Scientist: How does a small helical binder cover exposed hydrophobic side chains on strands and loops while also satisfying the backbone groups and charges around them? That is the problem at this site on a DUF538 domain-containing protein from Coptis chinensis.

The target sequence is MVVITEEMRAKADLCFGDEEGKERSKFLLKEVGLPTGLLPLRDILEYGYMEDTGFVWLKQKNKIEHKFEKIGRQAIYGTEITAYVDKYKIRKLTGVKIKEMLIWVSLNEMSIDNPVDGRIDFKGLAGLYRTYPFSAFDNPEVKIQLKYKLPPKIIDNVEVAEEVK

The starting binder is NKKEILKRVIEVIARVMEMLRAPGDDPEAQEEFHFGWELFENLMENGEGEDEEELAELIEQFEEMEEKLKKKQKQ

Computed backbone of the complex, before any changes:
């Protein structure tokens, strides 16, 4: 387990608080081509990202359990999540477990081999391997805000209504 | 002592898998049956690379499952 030192905090892209933590973590995931709902944390206390190594950490108030409805899987996110992030890949992930056979199995890596395939691969304890659709991990909390599915005028979004009157 | 912990994990998984028996036609039971044996095999091949704490957590979880299965068999 990597210990977050004051020296690391001094060098990192660091922020505190839930709003900024969620914004930066989702931005990082989007920038590397991963689904933005992969880390559905709550009450984020601290986010840090070290651009030179790709190391990221997130601290949240409480351990949470999250269900990814589209794949029927439950995950636990601990109070501290750490990983190294690369294009299309999260490596050496800590603090996340997936439920299989009524047991919790640590998740170590998430990656996309070919981005046009719409799939994301999970690797866990002992090299266990699973593949899921990318769409299963898109931001599920913003159902009404999915601008690609709902007409803007129904959501009272005047920014996109200029085309027709 | 990792080798001893790994042996315990492998043994408890094998005991649980023997208690589950063949799953029949239930797709969820079939998936769980395949997962259990897949984990067993992967630990046999690569388990020494796993952290002792991770292996100990597996032992605890599979021992809990074993006890639940023994309880079911008595009912």
């Amino acid at each position: 387990m990597v210990v977050i030192t004051e020296e690391m905090r001094a060098k990192a892209d660091l922020c505190f608080g839930d709003e900024e933590g969620k914004e930066r973590s989702k931005f990082l995931l989007k920038e590397v081509g991963l689904p933005t709902g992969l880390l559905p944390l709550r009450d984020i206390l601290e986010y840090g990202y070290m651009e030179d190594t790709g190391f990221v950490w997130l601290k949240q108030k409480n351990k949470i359990e999250h269900k990814f409805e589209k794949i029927g899987r439950q995950a636990i996110y601990g109070t501290e999540i750490t990983a190294y992030v690369d294009k299309y890949k999260i490596r050496k992930l800590t603090g996340v477990k997936i439920k299989e056979m009524l047991i919790w199995v640590s998740l170590n890596e998430m990656s996309i081999d070919n981005p046009v395939d719409g799939r994301i691969d999970f690797k866990g304890l002992a090299g266990l391997y699973r593949t899921y659709p990318f769409s299963a991990f898109d931001n599920p909390e913003v159902k009404i805000q999915l601008k690609y599915k709902l007409p803007p005028k129904i959501i009272d979004n005047v920014e996109v209504a200029e085309e027709v009157k | 002592n990792k080798k001893e912990i790994l042996k315990r994990v492998i043994e408890v998984i094998a005991r649980v898998m023997e208690m589950l028996r063949a799953p029949g036609d239930d797709p969820e039971a079939q998936e769980e049956f395949h997962f259990g044996w897949e984990l067993f095999e992967n630990l046999m091949e690569n388990g020494e690379g796993e952290d002792e704490e991770e292996l100990a957590e597996l032992i605890e979880q599979f021992e809990e499952m074993e006890e639940k299965l023994k309880k079911k068999q008595k009912q």

Colleague: All the structures and binding effects we discuss are computed predictions, not measurements.

Scientist: Take the binder's glutamate 32 to serine, glutamate 53 to aspartate and lysine 74 to alanine. Only Glu32 has a steady contact, with the target's Met101.

Colleague: The modelled interaction is about unchanged, so the starting design stays. Ser32 still meets Met101, suggesting that contact needs no long side chain.

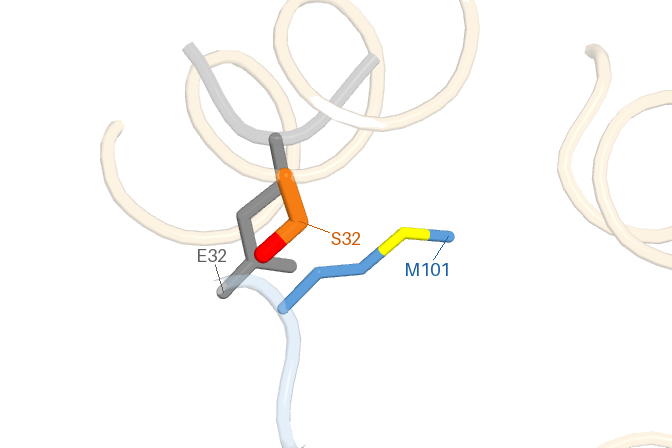
Glutamate 32 to serine beside Met101, with old side chains gray, new ones orange and target residues blue in the close-ups. Here and below, any dashes link polar atoms that lie close in one sampled model; only those that persist from model to model count as bonds in the text.

Scientist: What about valine 16 to tyrosine, phenylalanine 35 to tryptophan and leucine 43 to tryptophan? Val16 grazes the target's Met101, Leu43 meets Ala126, and Phe35 lies against Glu100, Met101, Ile103, Val105 and Leu128.

Colleague: The modelled interaction gets much weaker, with no reliable pose. Three larger rings may overcrowd the binder's core or the interface.

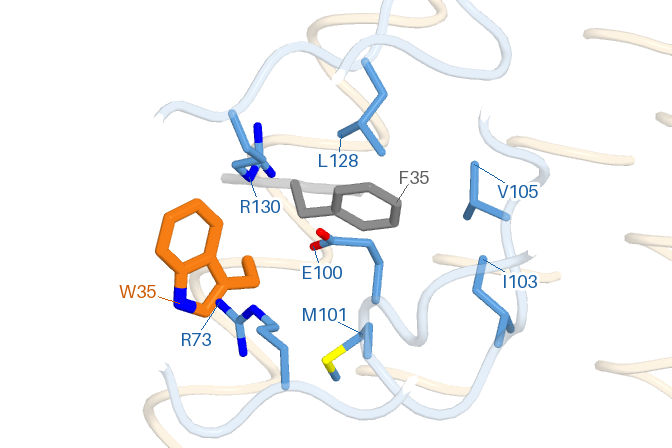
Phenylalanine 35 to tryptophan, with the target's Met101, Ile103, Val105 and Leu128.

Scientist: And phenylalanine 35 to glutamine, glutamate 38 to leucine and asparagine 42 to aspartate? On the target, Glu38 touches Leu128 and forms a salt bridge with Arg130, while Asn42 hydrogen-bonds to Ala126's backbone.

Colleague: Much weaker in the model, and the binder's placement is uncertain. Losing both the ring and the salt bridge plausibly contributes.

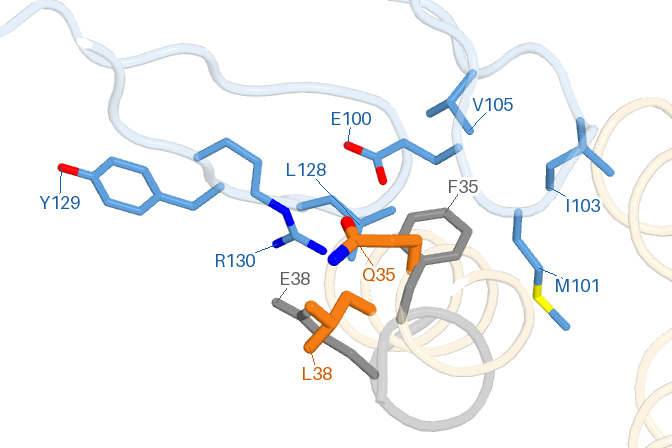
Phenylalanine 35 to glutamine and glutamate 38 to leucine, overlaid on the earlier pose near the target's Ile103, Leu128 and Arg130.

Scientist: Next, phenylalanine 35 to serine, glutamine 61 to leucine and phenylalanine 62 to aspartate. Gln61 touches the target's Ile103 and Trp104, hydrogen-bonding to the latter's backbone. Phe62 covers Met101 and Ile103.

Colleague: The modelled interaction weakens sharply, leaving no dependable pose. Serine and aspartate are probably poor covers for a hydrophobic patch, and leucine's side chain cannot hydrogen-bond.

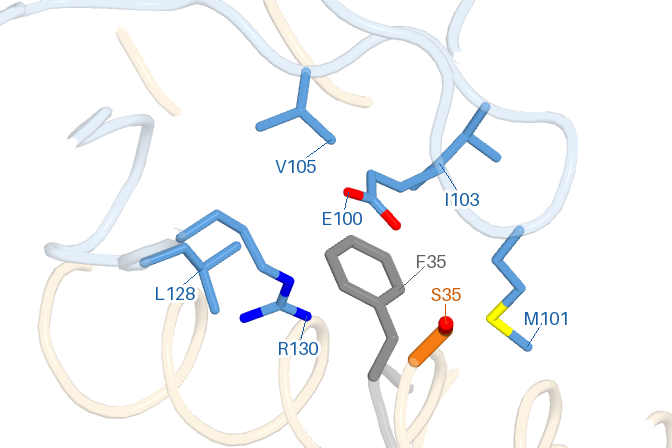
Phenylalanine 35 to serine, overlaid on the earlier pose near the target's Met101, Ile103 and Leu128.

Scientist: Suppose glutamate 38 goes to aspartate, leucine 43 to aspartate and glutamine 61 to isoleucine, at the contacts with the target's Arg130, Ala126 and Trp104.

Colleague: That design has a weaker modelled interaction. The binder sits differently, and none of the new residues holds a steady contact. Lost polar anchors may explain the shift.

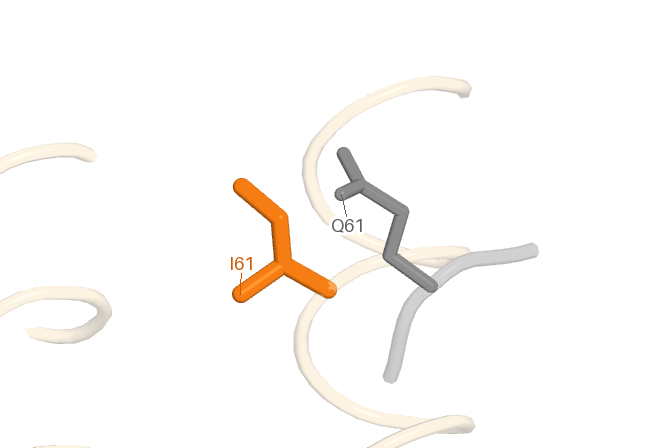
Glutamine 61 to isoleucine, with the old binder overlaid on the new pose and no target residue near enough to draw.

Scientist: How about leucine 39 to phenylalanine, glutamate 57 to leucine and phenylalanine 62 to valine? They respectively meet the target's Leu128, Lys97 through a salt bridge, and Met101 with Ile103.

Colleague: The modelled interaction gets far weaker. Phe39 adds Ile103, but the salt bridge goes, Val62 only brushes Ile103, and the binder's Phe35 loses Ile103 and Val105. The new ring seems not to compensate.

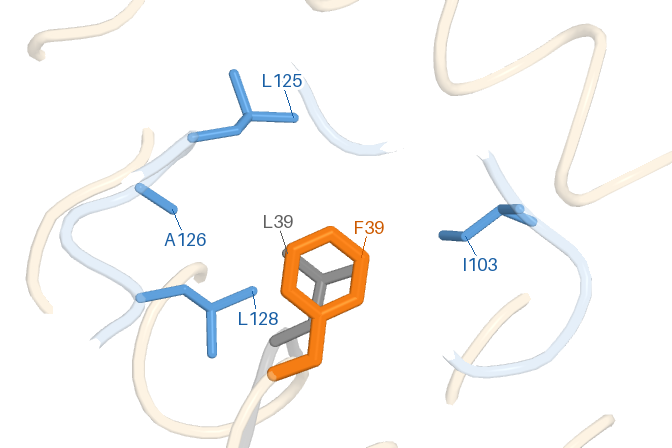
Leucine 39 to phenylalanine, with the target's Ile103, Leu125, Ala126 and Leu128.

Scientist: Then phenylalanine 35 to histidine, glycine 36 to leucine and glutamate 38 to aspartate? Gly36 skims the target's Met101, next to Phe35's hydrophobic patch and Glu38's salt bridge.

Colleague: Far weaker as modelled, with no trustworthy pose. Histidine may be too polar, leucine too bulky or aspartate too short; this design cannot separate them.

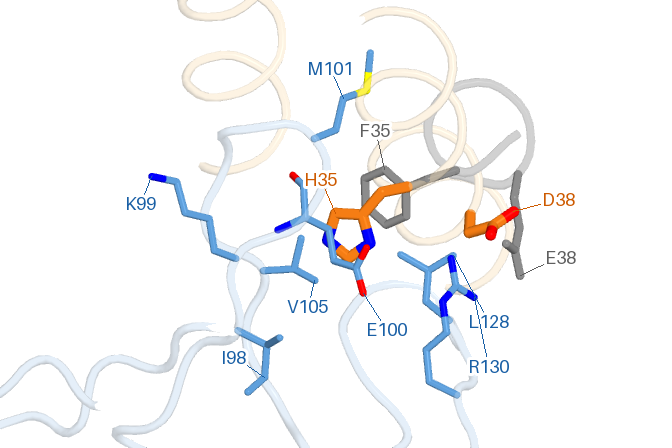
Phenylalanine 35 to histidine and glutamate 38 to aspartate, overlaid on the earlier pose near the target's Met101, Leu128 and Arg130.

Scientist: What does asparagine 42 to leucine do alone? Asn42 rests on the target's Ala126 and hydrogen-bonds to its backbone.

Colleague: The modelled interaction gets stronger, making this the best design so far. Leu42 spans the target's Ala126, Gly127 and Leu128, while the binder's Asn46 takes up a hydrogen bond to Ala126's backbone. A few contacts with Met101 and Leu128 drop elsewhere, but covering more nonpolar surface while keeping that backbone satisfied apparently outweighs them.

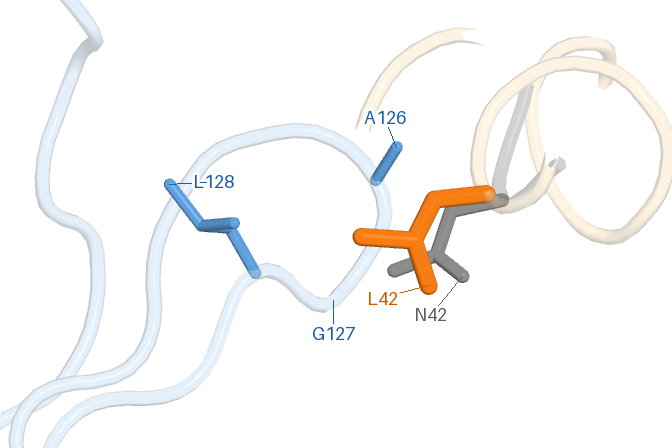
Asparagine 42 to leucine, with the target's Ala126, Gly127 and Leu128.

Scientist: From there, take leucine 42 to phenylalanine, glutamate 54 to glutamine and leucine 58 to methionine. Glu54 hydrogen-bonds to the target's Ser106 and, like Leu58, touches Leu125.

Colleague: The modelled interaction becomes much weaker, and the pose is unresolved. The ring may fit poorly, though the other substitutions could contribute.

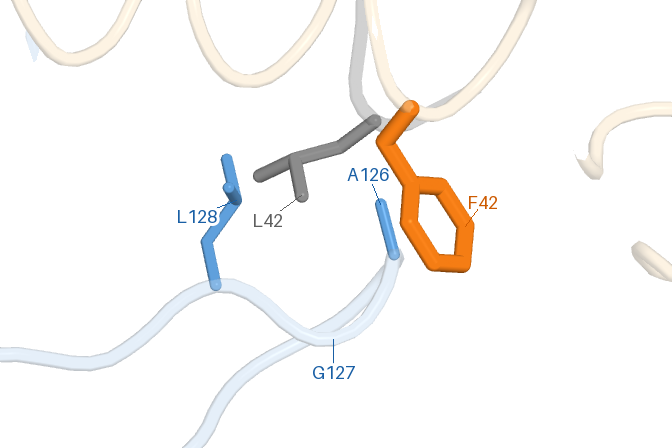
Leucine 42 to phenylalanine, with the target's Ala126, Gly127 and Leu128.

Scientist: And just leucine 42 to tyrosine, against the target's Ala126, Gly127 and Leu128?

Colleague: Much weaker in the model, without a credible pose. This single substitution suggests that an aromatic ring is too bulky or rigid for the spot.

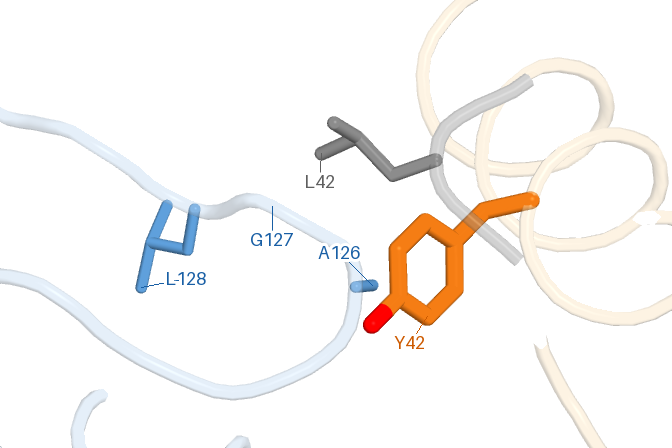
Leucine 42 to tyrosine, with the target's Ala126, Gly127 and Leu128.

Scientist: What about lysine 68 to methionine? Lys68 has no steady target contact.

Colleague: The modelled interaction holds about level, and the substitution is not kept. Met68 only grazes the target's Leu102, probably too lightly to matter.

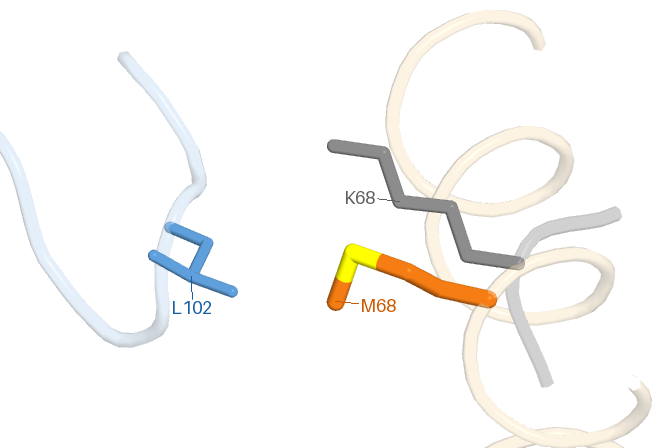
Lysine 68 to methionine near the target's Leu102.

Scientist: Consider leucine 42 to methionine, glutamate 50 to aspartate and phenylalanine 62 to glutamine. On the target, Leu42 covers Ala126 through Leu128, Glu50 touches Leu125 and hydrogen-bonds to Ala126's backbone, and Phe62 now meets only Ile103.

Colleague: The modelled interaction gets far weaker. Met42 and Asp50 preserve their predecessors' contacts, whereas Gln62 scarcely reaches Ile103. Suspicion falls on the lost ring, though it is not isolated.

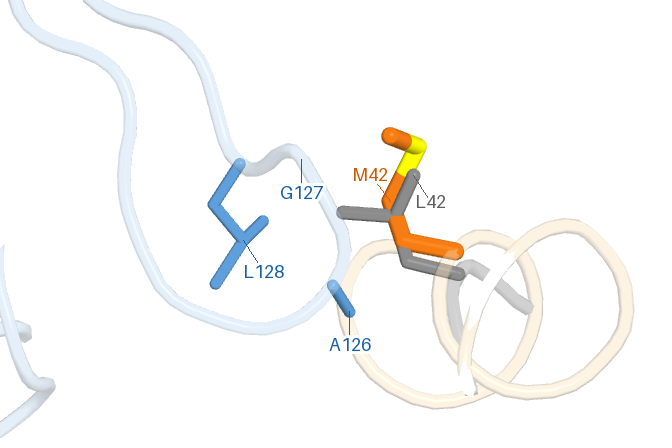
Leucine 42 to methionine, with the target's Ala126, Gly127 and Leu128.

Scientist: Next, glutamate 28 to tryptophan, leucine 58 to valine and phenylalanine 62 to alanine? Glu28 brushes the target's Met101, while the others cover Leu125 and Ile103.

Colleague: Again the modelled interaction is much weaker. Trp28 finds no steady partner, and Val58 and Ala62 hardly reach the target, likely leaving the interface underpacked.

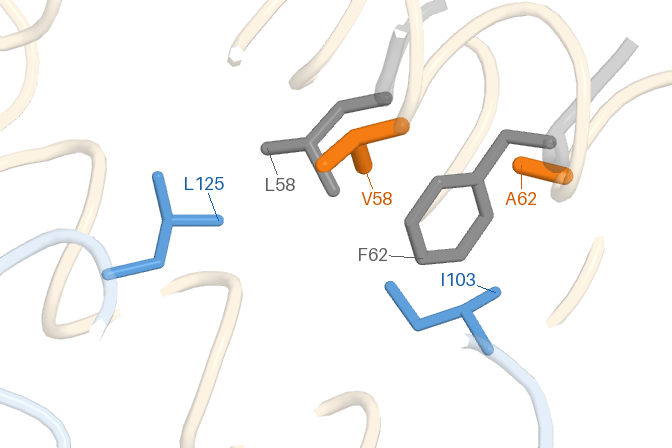
Leucine 58 to valine and phenylalanine 62 to alanine, with the target's Ile103 and Leu125.

Scientist: How about glutamate 31 to methionine, glutamate 32 to glutamine and lysine 74 to alanine? Both glutamates touch the target's Met101; Lys74 has no steady contact.

Colleague: These give a stronger modelled interaction, and all carry forward. Met31 and Gln32 only graze Met101, with Gln32 also brushing Leu102, so contacts do not explain the gain. Removing negative charge near the target's Glu100 might help.

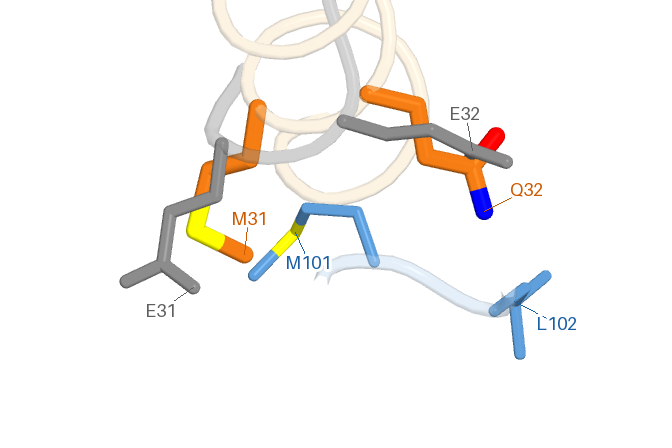
Glutamate 31 to methionine and glutamate 32 to glutamine, with the target's Met101 and Leu102.

Scientist: Then glycine 36 to alanine, leucine 39 to methionine and aspartate 51 to glutamate? Of these, only Leu39 now reaches the target, lightly, at Leu125.

Colleague: The modelled interaction strengthens, and this becomes the best design so far. Met39 settles against the target's Leu128. Ala36 and Glu51 make no steady contact, though alanine may stabilize the binder's second helix. The credit cannot be divided.

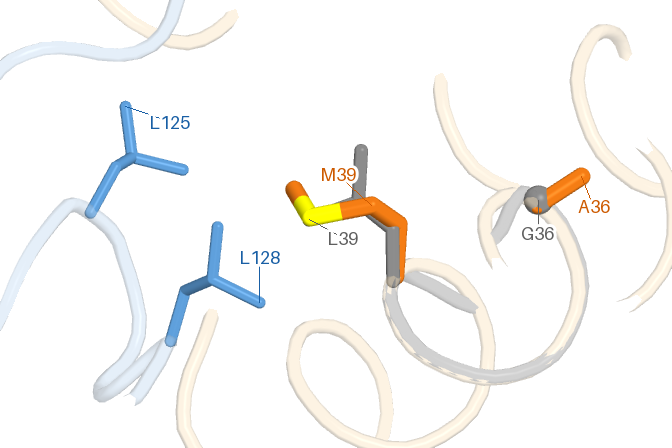
Leucine 39 to methionine and glycine 36 to alanine, with the target's Leu125 and Leu128.

Scientist: And glutamate 57 to aspartate, at the salt bridge with the target's Lys97?

Colleague: There is little change in the modelled interaction, so glutamate stays. Asp57 keeps the bridge, suggesting either length serves.

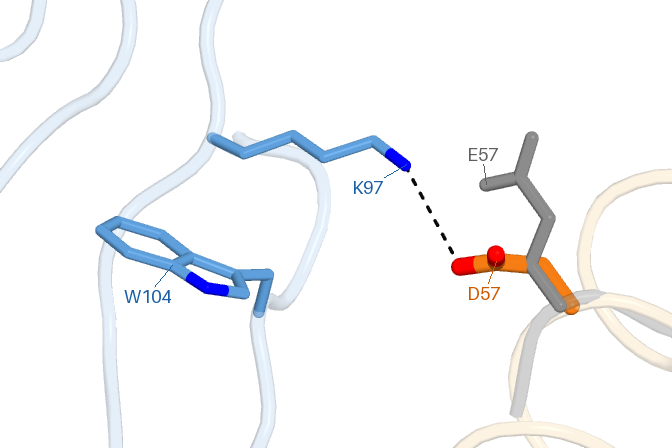
Glutamate 57 to aspartate, with the target's Lys97 and Trp104.

Scientist: Take leucine 43 to valine, asparagine 46 to arginine and leucine 58 to tyrosine. Leu43 touches the target's Ala126, Asn46 hydrogen-bonds to its backbone, and Leu58 meets Leu125.

Colleague: The modelled interaction weakens greatly. Tyr58 adds the target's Ile103, Val105 and a hydrogen bond to Ser106's backbone, but Val43 loses contact and Arg46 lacks asparagine's hydrogen bond. The looser hold around Ala126 may outweigh the additions.

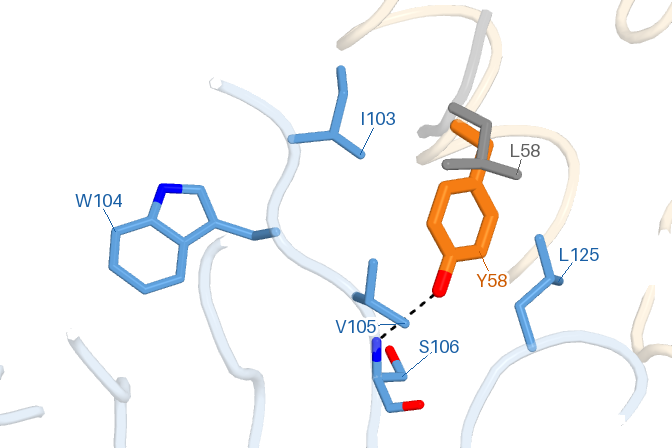
Leucine 58 to tyrosine, with the target's Ile103, Val105, Ser106 and Leu125.

Scientist: What about methionine 65 to leucine? Met65 only skims the target's Met101 and Ile103.

Colleague: The modelled interaction gets much weaker, and no pose is convincing. Such light contacts do not explain that; branching may disturb the binder's own packing.

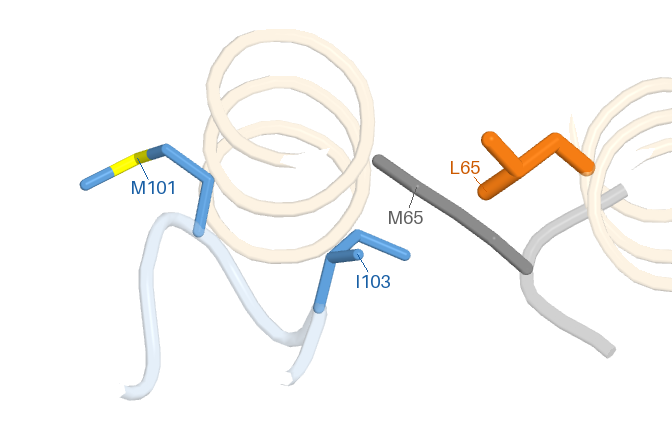
Methionine 65 to leucine, overlaid on the earlier pose near the target's Met101 and Ile103.

Scientist: Which design is best overall, and what does this target want?

Colleague: The one with Met31, Gln32, Ala36, Met39, Leu42, Glu51 and Ala74. Its modelled interaction is far stronger than the starting design's, and its interface is confidently predicted.

Its sequence is NKKEILKRVIEVIARVMEMLRAPGDDPEAQMQFHFAWEMFELLMENGEGEEEEELAELIEQFEEMEEKLKKKQAQ

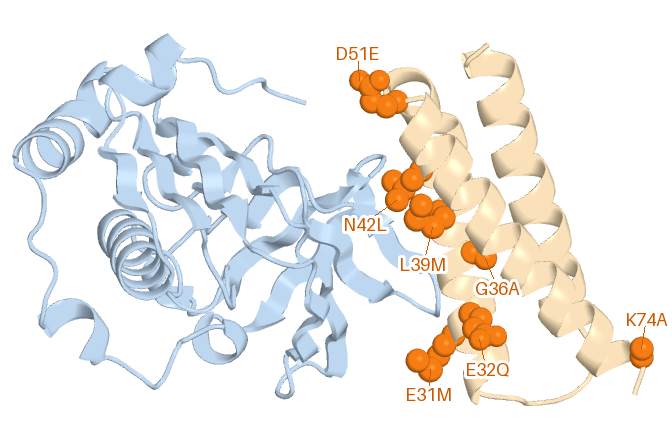
The final complex, with the target pale blue, the binder pale orange and side chains differing from the start as orange spheres.

Colleague: The predictions favor a hydrophobic center, with the binder's Phe35 and Phe62 over the target's Ile103, Leu58 on Leu125, Met39 on Leu128, and Leu42 and Leu43 at Ala126. Around it, they favor binder acids at 38 and 57 facing the target's Arg130 and Lys97. They also favor hydrogen bonds from the binder's Asn46 and Glu50 to Ala126's backbone, Gln61 to Trp104's backbone, and Glu54 to Ser106, with neutral side chains at 31 and 32.

They disfavor an aromatic ring at binder position 42 and leucine at 65. Replacing Phe35 or Phe62 also looks risky, though that evidence comes only from combined substitutions.